# Shaping an antibody against Cas2, mutation by mutation

Cas2 is a bacterial CRISPR-associated endoribonuclease. The site considered here combines a charged, partly helical patch with a neighboring strand and loop that present a glutamine and a phenylalanine.

The target sequence: MQVLVIYDVENDRIRSKVANACKDYGLQRIQFSAFRGDLSANRMEELFFRLKKILGVDKGNIQMYPMCEKDLKQARGTES

The starting antibody Fv: VH: QVQLVQSGSEVKKPGASVKVSCKASGYTFKNYVISWVRQAPGQGLEWMGWIYEEEDLKKYGNNLQGRVTVTTDTSTATAYMEVRSLTSDDTAVYYCARQGVTSLRYKGYVWGQGTLVTVSS VL: DVVMTQSPLSLPVTLGQPASISCRSSQSLLLGGINGFLNWFQQRPGQSPRRLIYKTSERDSGVPDRFSGSGSGTTFTLKISRVEAEDVGIYYCMQTVQLKFTFGQGTKVEIK

This is the structural model for those sequences.
């Protein structure tokens, strides 16, 4: 299942930990504060729980989107 | 009073290299992205690359990745952009620009004054 | 690369009248339904560029409210509600949906 993680975290240390958690789960950076990749439903839940714990009481938001086939068709990128 | 001050104009011969500096002040240097943008005479803006020191990340434009290197020196709050193997097509004004990565830092997109690089034989 | 195409490339305007600049992308600038990856820049004669609009529709610091941005997906518009003499210059859209940024070719606004 394709998963998109988008975050907006002001604290530099916490923001770095969010990025590292996404990398630990094999997600690829697609924006300064967004990652995407393939996760099973179980690993998606594990990552979300970990991200929630990392954010804790700090100001910010983290959004995780499972991407269906329709969303993948609309999200186009090319590299040349 | 966020400010980016670039090095002075340069005249180079084809085949040489040029390294433009961009000294930052008024903010925490490592927490922002520095982009490099050029503009040939009478032409539009062309994004060349960026460096994001906090994450140790760089990205370059497709046509420039083989000849362009961006770097930083945190101790002097200075970004650098080097273009190798210059041709006359590289004659342009080169800009650095600072951009934020969070909602609170998006405002205040700041540009340097530009550095003219002229490549002529 | 995402190709950004501006229209018109030259826009003569009358002071006090509205102006509209279009920007079209070769692919969607939505990311997970988020419409936050189109920017507009202004370059006055002899000056460095200045960002006007970020996140498709948000005005940057110090930008007058006569400037507005709109659009989604592949089609975007910059509007000036009433053109002033200081609005002369070249306007660029830029996408940041990908980490390799691209500009449109520019729209030159001048007073006729």
């Amino acid at each position: 299942m394709q998963v998109l993680v988008i975050y907006d975290v002001e604290n530099d240390r916490i923001r770095s930990k969010v990025a590292n958690a996404c990398k630990d789960y094999g997600l690829q950076r697609i924006q300064f504060s967004a990652f995407r990749g393939d996760l099973s439903a179980n690993r998606m839940e594990e990552l979300f729980f970990r991200l929630k714990k990392i954010l804790g009481v700090d100001k910010g938001n983290i959004q995780m989107y499972p991407m269906c086939e329709k969303d993948l068709k609309q999200a186009r990128g090319t590299e040349s | 009073q966020v400010q980016l001050v670039q090095s002075g104009s340069e005249v180079k011969k084809p085949g040489a290299s040029v390294k433009v500096s961009c000294k930052a002040s008024g903010y925490t240097f490592k927490n922002y992205v520095i982009s490099w943008v050029r503009q040939a005479p009478g032409q539009g803006l062309e994004w060349m690359g960026w460096i994001y020191e906090e994450e140790d990340l760089k990205k370059y434009g497709n046509n420039l990745q083989g000849r362009v290197t961006v770097t930083t020196d945190t101790s002097t709050a200075t970004a650098y952009m080097e273009v190798r193997s210059l041709t006359s097509d590289d004659t342009a004004v080169y800009y650095c620009a600072r951009q934020g990565v969070t909602s609170l830092r998006y405002k205040g997109y700041v540009w340097g004054q530009g550095t003219l690089v002229t490549v002529s034989s | 690369d995402v190709v950004m195409t501006q229209s018109p490339l030259s826009l003569p305007v009358t002071l006090g009248q509205p102006a509209s600049i279009s920007c079209r992308s070769s692919q969607s600038l939505l990311l997970g339904g988020i419409n936050g990856f189109l920017n507009w820049f202004q370059q006055r004669p002899g000056q460095s560029p200045r960002r006007l609009i970020y996140k498709t529709s948000e005005r940057d610091s110090g930008v007058p409210d006569r400037f507005s941005g709109s659009g989604s997906g592949t089609t975007f518009t910059l509007k000036i509600s009433r053109v002033e003499a200081e609005d002369v210059g070249i306007y660029y859209c830029m996408q940041t949906v990908q980490l390799k940024f691209t500009f449109g070719q520019g729209t030159k606004v001048e007073i006729k």

Every structure and outcome below comes from a model's prediction, and none from an experiment. Numbering runs sequentially along each chain. Antibody residues carry VH or VL, and residues without a chain name belong to Cas2.

In the starting model, VH V33, W50, Y52 and V101 gather around the target's F32, together with VL L99 and F101. VL loops also hold Q31, while the third VH loop reaches the acidic D8, E10 and D12. Each round mutates the best design so far, called the reference.

## Round 1: VL F37H and Q98Y

How do VL F37H and Q98Y change binding? They are predicted to erode it severely, so the starting design remains the reference.

VL F37, in the first light-chain loop, rests against Q31, which VL Q98 in the third only grazes. The variant cannot be placed reliably, leaving it unclear whether the more polar histidine or the bulkier tyrosine is responsible.

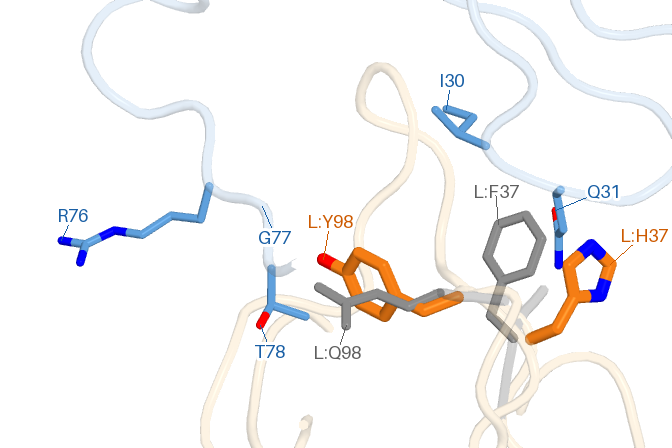
VL Q98Y and F37H near target I30, Q31 and R76, with old side chains in gray, new ones in orange and target residues in blue. Throughout, dashed lines are the polar contacts of just the one model drawn; the text follows the consensus of the predictions, so the two can differ.

## Round 2: VH Y52E and S103N

Is the VH Y52E and S103N variant better, worse or tied? Far worse, by prediction, and it is dropped.

In the reference, VH Y52 lies against F32 and VH S103 hydrogen-bonds to D8. No dependable structure emerges for the variant. Putting a charge beside F32 could hurt, as could lengthening the side chain that meets D8.

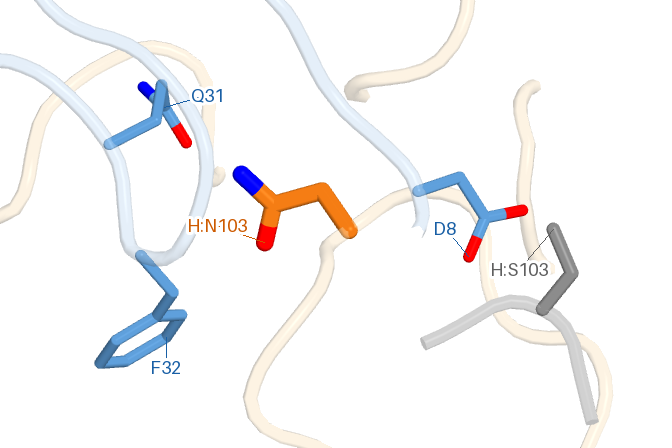
VH S103N, overlaid on the reference pose, with target D8, Q31 and F32.

## Round 3: VH V33F

Which way does binding move with VH V33F? Sharply downward in the model, so valine stays.

This first-loop valine helps cradle F32. The mutant's placement is uncertain, but a reasonable inference is that a phenyl ring takes up room the target's own ring needs.

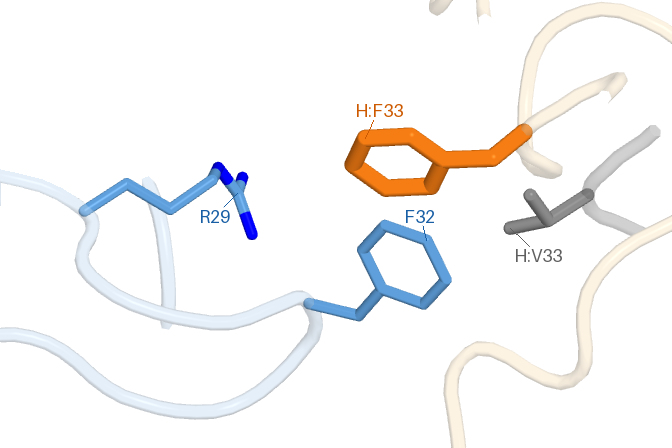
VH V33F beside target R29 and F32.

## Round 4: VH Y52G and E54I

What do VH Y52G and E54I do to binding? They greatly weaken it in the prediction and are discarded.

Both sit in the second VH loop. Glycine removes a ring that touches F32, and isoleucine cannot reproduce the salt bridge from VH E54 to R15. With no trustworthy complex to inspect, either loss could be the cause.

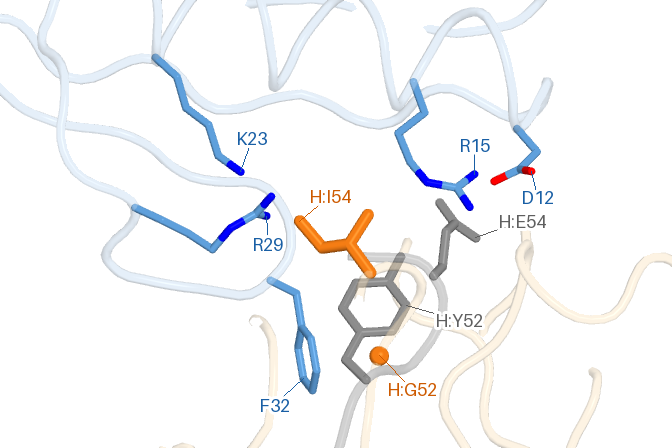
VH E54I and Y52G with target D12, R15 and F32.

## Round 5: VH E55R and T102N, VL L99I

Do VH E55R, VH T102N and VL L99I win, lose or tie? They lose by a wide predicted margin, and the reference stands.

Originally, VH E55 pairs with K23 and R29, VH T102 hydrogen-bonds to E10, and VL L99 covers I30 through F32. Arginine facing positive residues is a natural suspect, but the variant has no reliable pose and the mutations are not separated.

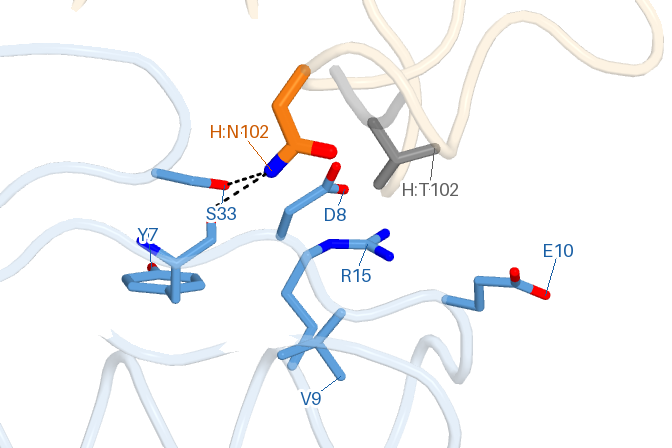
VH T102N among target D8, V9, E10 and R15.

## Round 6: VH E54S, VL F37Y

Where do VH E54S and VL F37Y take binding? Steeply down, as computed, and the pair is set aside.

Serine gives up the charge that links VH E54 to R15, while tyrosine adds a hydroxyl to the ring against Q31. The model finds no convincing arrangement, so there are no new contacts to explain the drop.

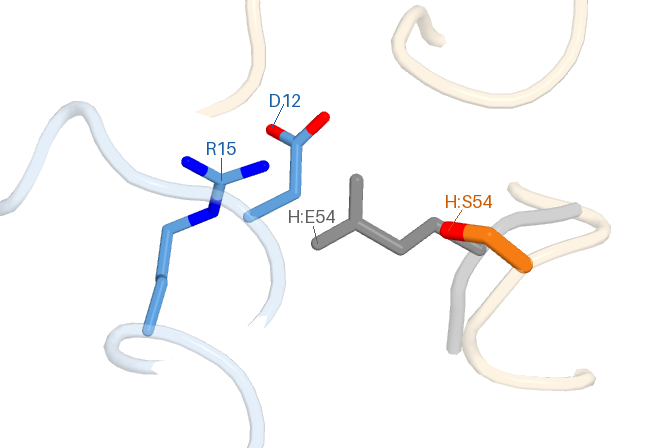
VH E54S, overlaid on the reference pose, with target D12 and R15.

## Round 7: VH L104E

How does VH L104E affect binding? It boosts predicted binding, and this variant becomes the reference.

The leucine, in the third VH loop, leans on E10. Glutamate keeps that contact but brings like charges together, which would ordinarily be unfavorable. The contacts do not explain this gain.

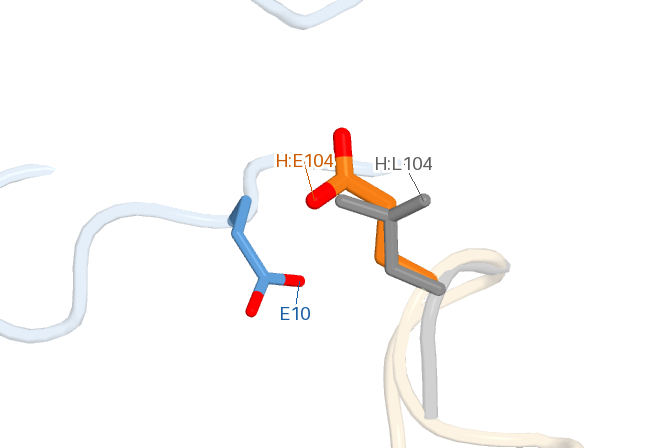
VH L104E next to target E10.

## Round 8: VH V101Q, VL I34F

Better, worse or level with VH V101Q and VL I34F? Worse, the model predicts, so neither is kept.

VH V101 touches R15 and F32, whereas glutamine hydrogen-bonds to S33 instead. VL position 34 contacts I6 either way. The antibody also shifts, gaining hydrogen bonds to D12 and S16 but losing the R15 salt bridge and VH L57's contact with R29. New polar contacts may be poor compensation for nonpolar cover on F32.

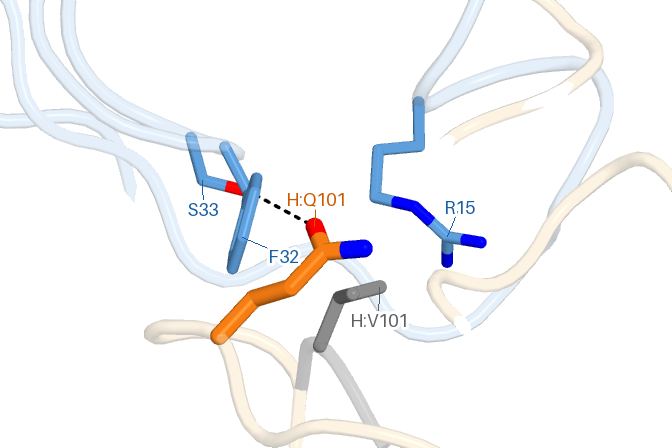
VH V101Q with target R15, F32 and S33.

## Round 9: VL F37Y

Which direction does binding go with VL F37Y alone? It stays about flat in the prediction, and the reference keeps phenylalanine.

Either ring sits against Q31, though VH V101 loses touch with R15 in the variant. This points toward VH E54S, or the combination, as the trouble in round 6, although the reference has changed since then.

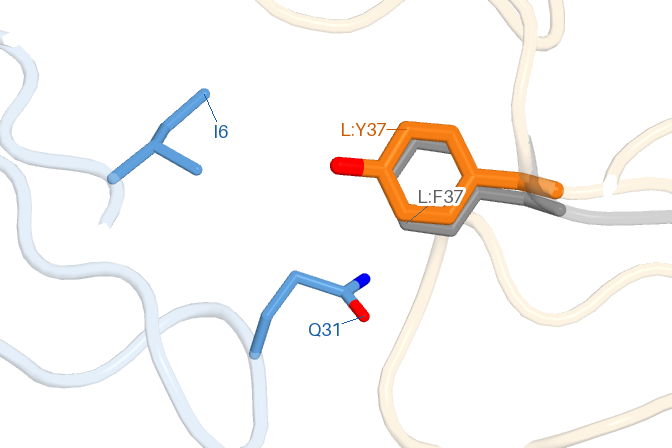
VL F37Y near target I6 and Q31.

## Round 10: VL F101Y

What does VL F101Y do to binding? It leaves modelled binding much as it is and is not adopted.

The phenylalanine, in the third VL loop, presses against F32, while tyrosine only brushes it. VH V101's contact with R15 also lapses. This edge of the F32 pocket seems forgiving.

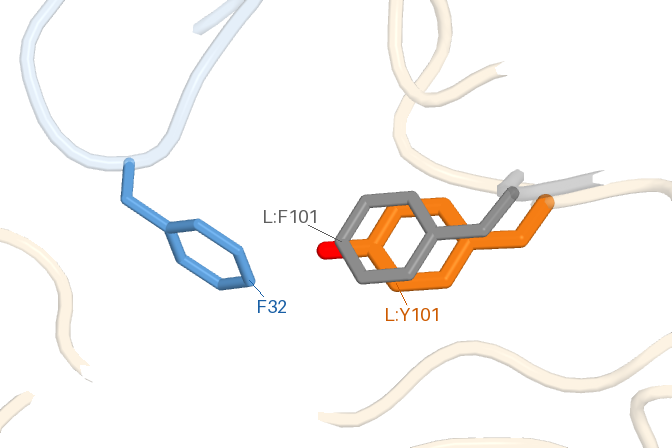
VL F101Y beside target F32.

## Round 11: VH N31S and E54Q, VL T56I

Are VH N31S, VH E54Q and VL T56I a gain, a loss or a tie? A predicted gain, and all three carry forward.

VH S31 hydrogen-bonds to D12, where asparagine simply rested in the reference. VH Q54 gives up the R15 salt bridge but lies against D12 without repulsion and bonds to S16. Nearby, VH Y52 gains a hydrogen bond to R15, and VH E55 trades its K23 salt bridge for a bond to S16. VL position 56 makes no lasting contact. Easing repulsion at D12 plausibly helps, though no single mutation can claim the credit.

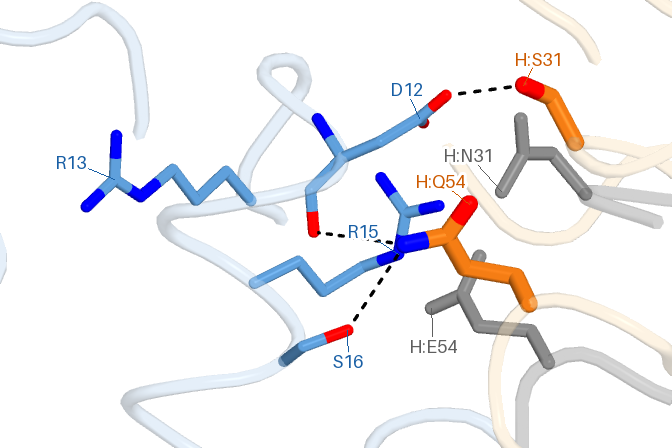
VH E54Q and N31S with target D12, R13, R15 and S16.

## Round 12: VH G108S, VL G32A

Which way do VH G108S and VL G32A push binding? Upward, by prediction, and both join the reference.

VH position 108 has no steady target contact, and VL position 32 only skims L4 before and after. Elsewhere, VH V101 regains R15, while VH E104 loses its packing with E10 and a salt bridge to K59. Replacing glycines may stiffen the loops, but the contacts offer no clear explanation.

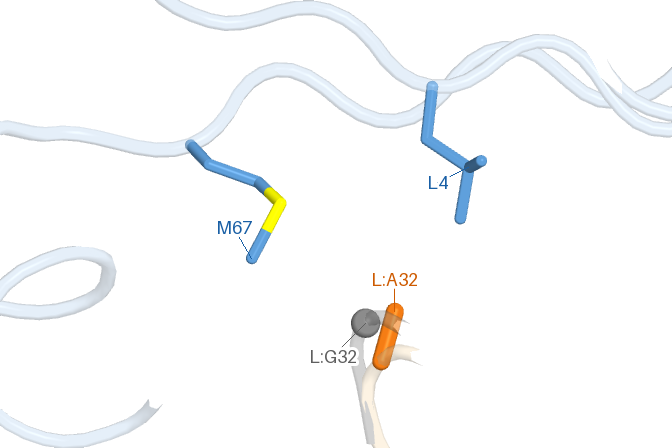
VL G32A near target L4 and M67.

## Round 13: VH S31N and E104L

How does binding respond to the reversions VH S31N and E104L? It is predicted to weaken, so serine and glutamate stay.

VH N31 keeps the D12 hydrogen bond and adds packing, and VH L104 sits more closely against E10. However, the bonds from VH Y52 to R15 and VH Q54 to S16 vanish as that glutamine switches partners. Closer contact at the mutated positions need not improve the whole interface.

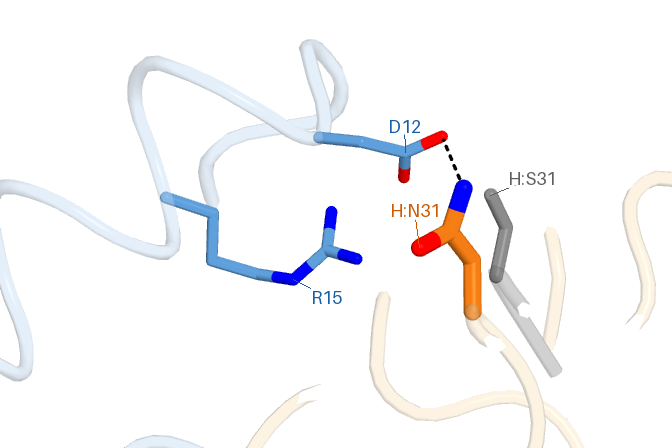
VH S31N with target D12 and R15.

## Round 14: VH T102Q, VL Q27H

Does VH T102Q with VL Q27H come out ahead, behind or even? Behind in the model, leaving the reference unchanged.

VH T102 bonds to E10 and touches R15. The longer glutamine bonds to D8 instead, and VH R105 loses its E10 salt bridge. VL position 27 has no stable contact either way, so a disturbed network around E10 is the likelier, though unproven, cause.

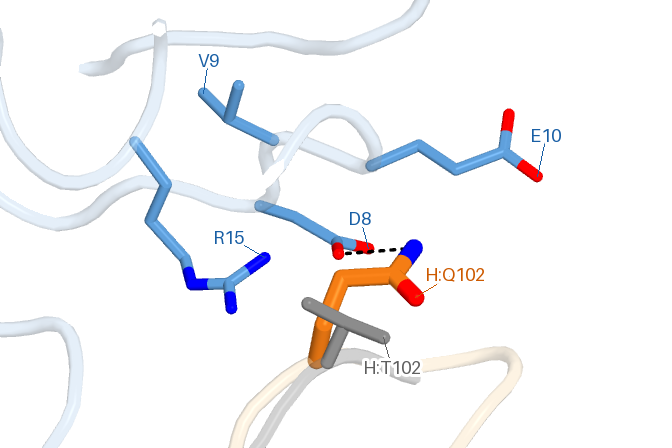
VH T102Q among target D8, V9, E10 and R15.

## Round 15: VH Y52R, VL F37W

Where does binding head with VH Y52R and VL F37W? Far downward, according to the prediction, and both are dropped.

VH Y52 combines packing against F32 with a hydrogen bond to R15. Arginine reaches the F32 backbone but loses the packing and puts positive charge near R15 and R29. VL W37 still meets Q31. The arginine looks more suspect, although tryptophan's bulk may contribute.

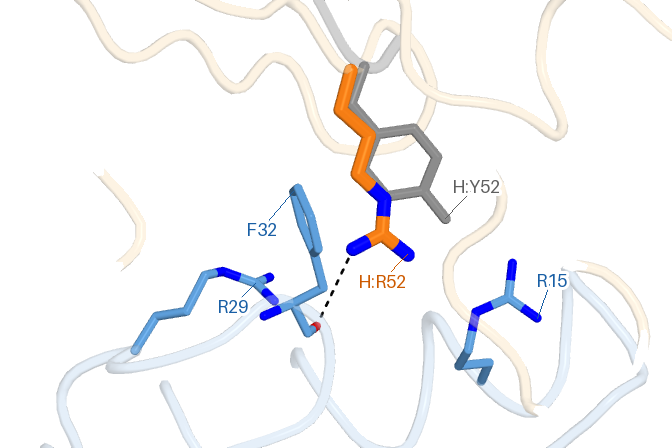
VH Y52R with target R15, R29 and F32.

## Round 16: VH Q54Y, VL L99M

What effect do VH Q54Y and VL L99M have on binding? They strengthen it in the model, giving a new reference.

VH Y54 lies across D12 and S16, exchanging the S16 hydrogen bond for one to the R13 backbone. Flexible VL M99 adds I30 to leucine's contacts with R29, Q31 and F32. Broader coverage by either may outweigh the contacts lost between VH V101 and R15 and between VL F101 and F32.

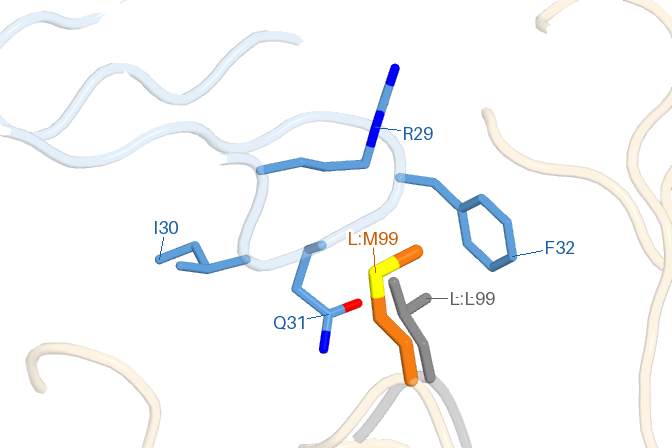
VL L99M alongside target R29, I30, Q31 and F32.

## Round 17: VL V97Q

Is VL V97Q better, worse or a tie? Roughly a tie, as predicted, so valine remains.

Both residues hydrogen-bond to Q31 through the backbone, which probably explains why the side chain matters little. VL I34 loses contact with I6 at no evident cost.

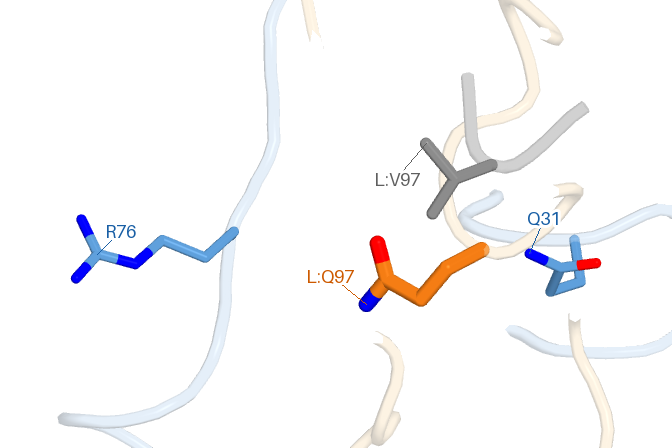
VL V97Q near target Q31 and R76.

## The resulting design

The best design is the one from round 16, predicted to be far better than the start and modelled with a confident interface. It carries VH N31S, E54Y, L104E and G108S, plus VL G32A, T56I and L99M.

Its sequence: VH: QVQLVQSGSEVKKPGASVKVSCKASGYTFKSYVISWVRQAPGQGLEWMGWIYEYEDLKKYGNNLQGRVTVTTDTSTATAYMEVRSLTSDDTAVYYCARQGVTSERYKSYVWGQGTLVTVSS VL: DVVMTQSPLSLPVTLGQPASISCRSSQSLLLAGINGFLNWFQQRPGQSPRRLIYKISERDSGVPDRFSGSGSGTTFTLKISRVEAEDVGIYYCMQTVQMKFTFGQGTKVEIK

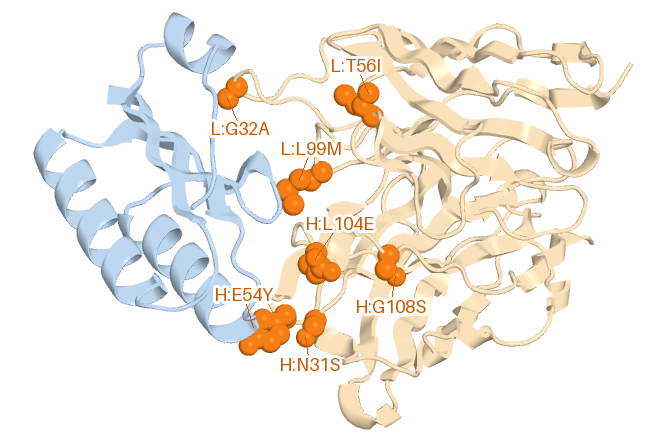
The whole final complex, with Cas2 in pale blue, the antibody in pale orange and side chains that differ from the start as orange spheres.

## What Cas2 wants from a binder

The predictions favor a fitted, nonpolar pocket for F32, with small side chains at VH V33 and V101, aromatic rings at VH W50 and Y52, and VL M99 stretching alongside. Q31 is held by the backbone at VL T96 and V97 and flanked by VL L31 and F37, where tyrosine serves about as well as phenylalanine.

On the charged patch, they favor short hydroxyl side chains: VH S31 for D12, VH T102 for E10 and VH S103 for D8. Salt bridges join VH R105 to E10 and D12, and VH E55 to R29. At VH position 54, glutamine and tyrosine appear in improved variants, while serine and isoleucine appear in much poorer ones, always with other mutations. Glutamate is preferred to leucine at VH position 104, for reasons the contacts leave open.

The predictions argue against bulk at VH position 33. Less directly, since these changes came in combinations, they also discourage removing the VH Y52 ring, making VH V101 polar, lengthening VH T102 or S103, and pointing additional positive charge toward R15 and R29.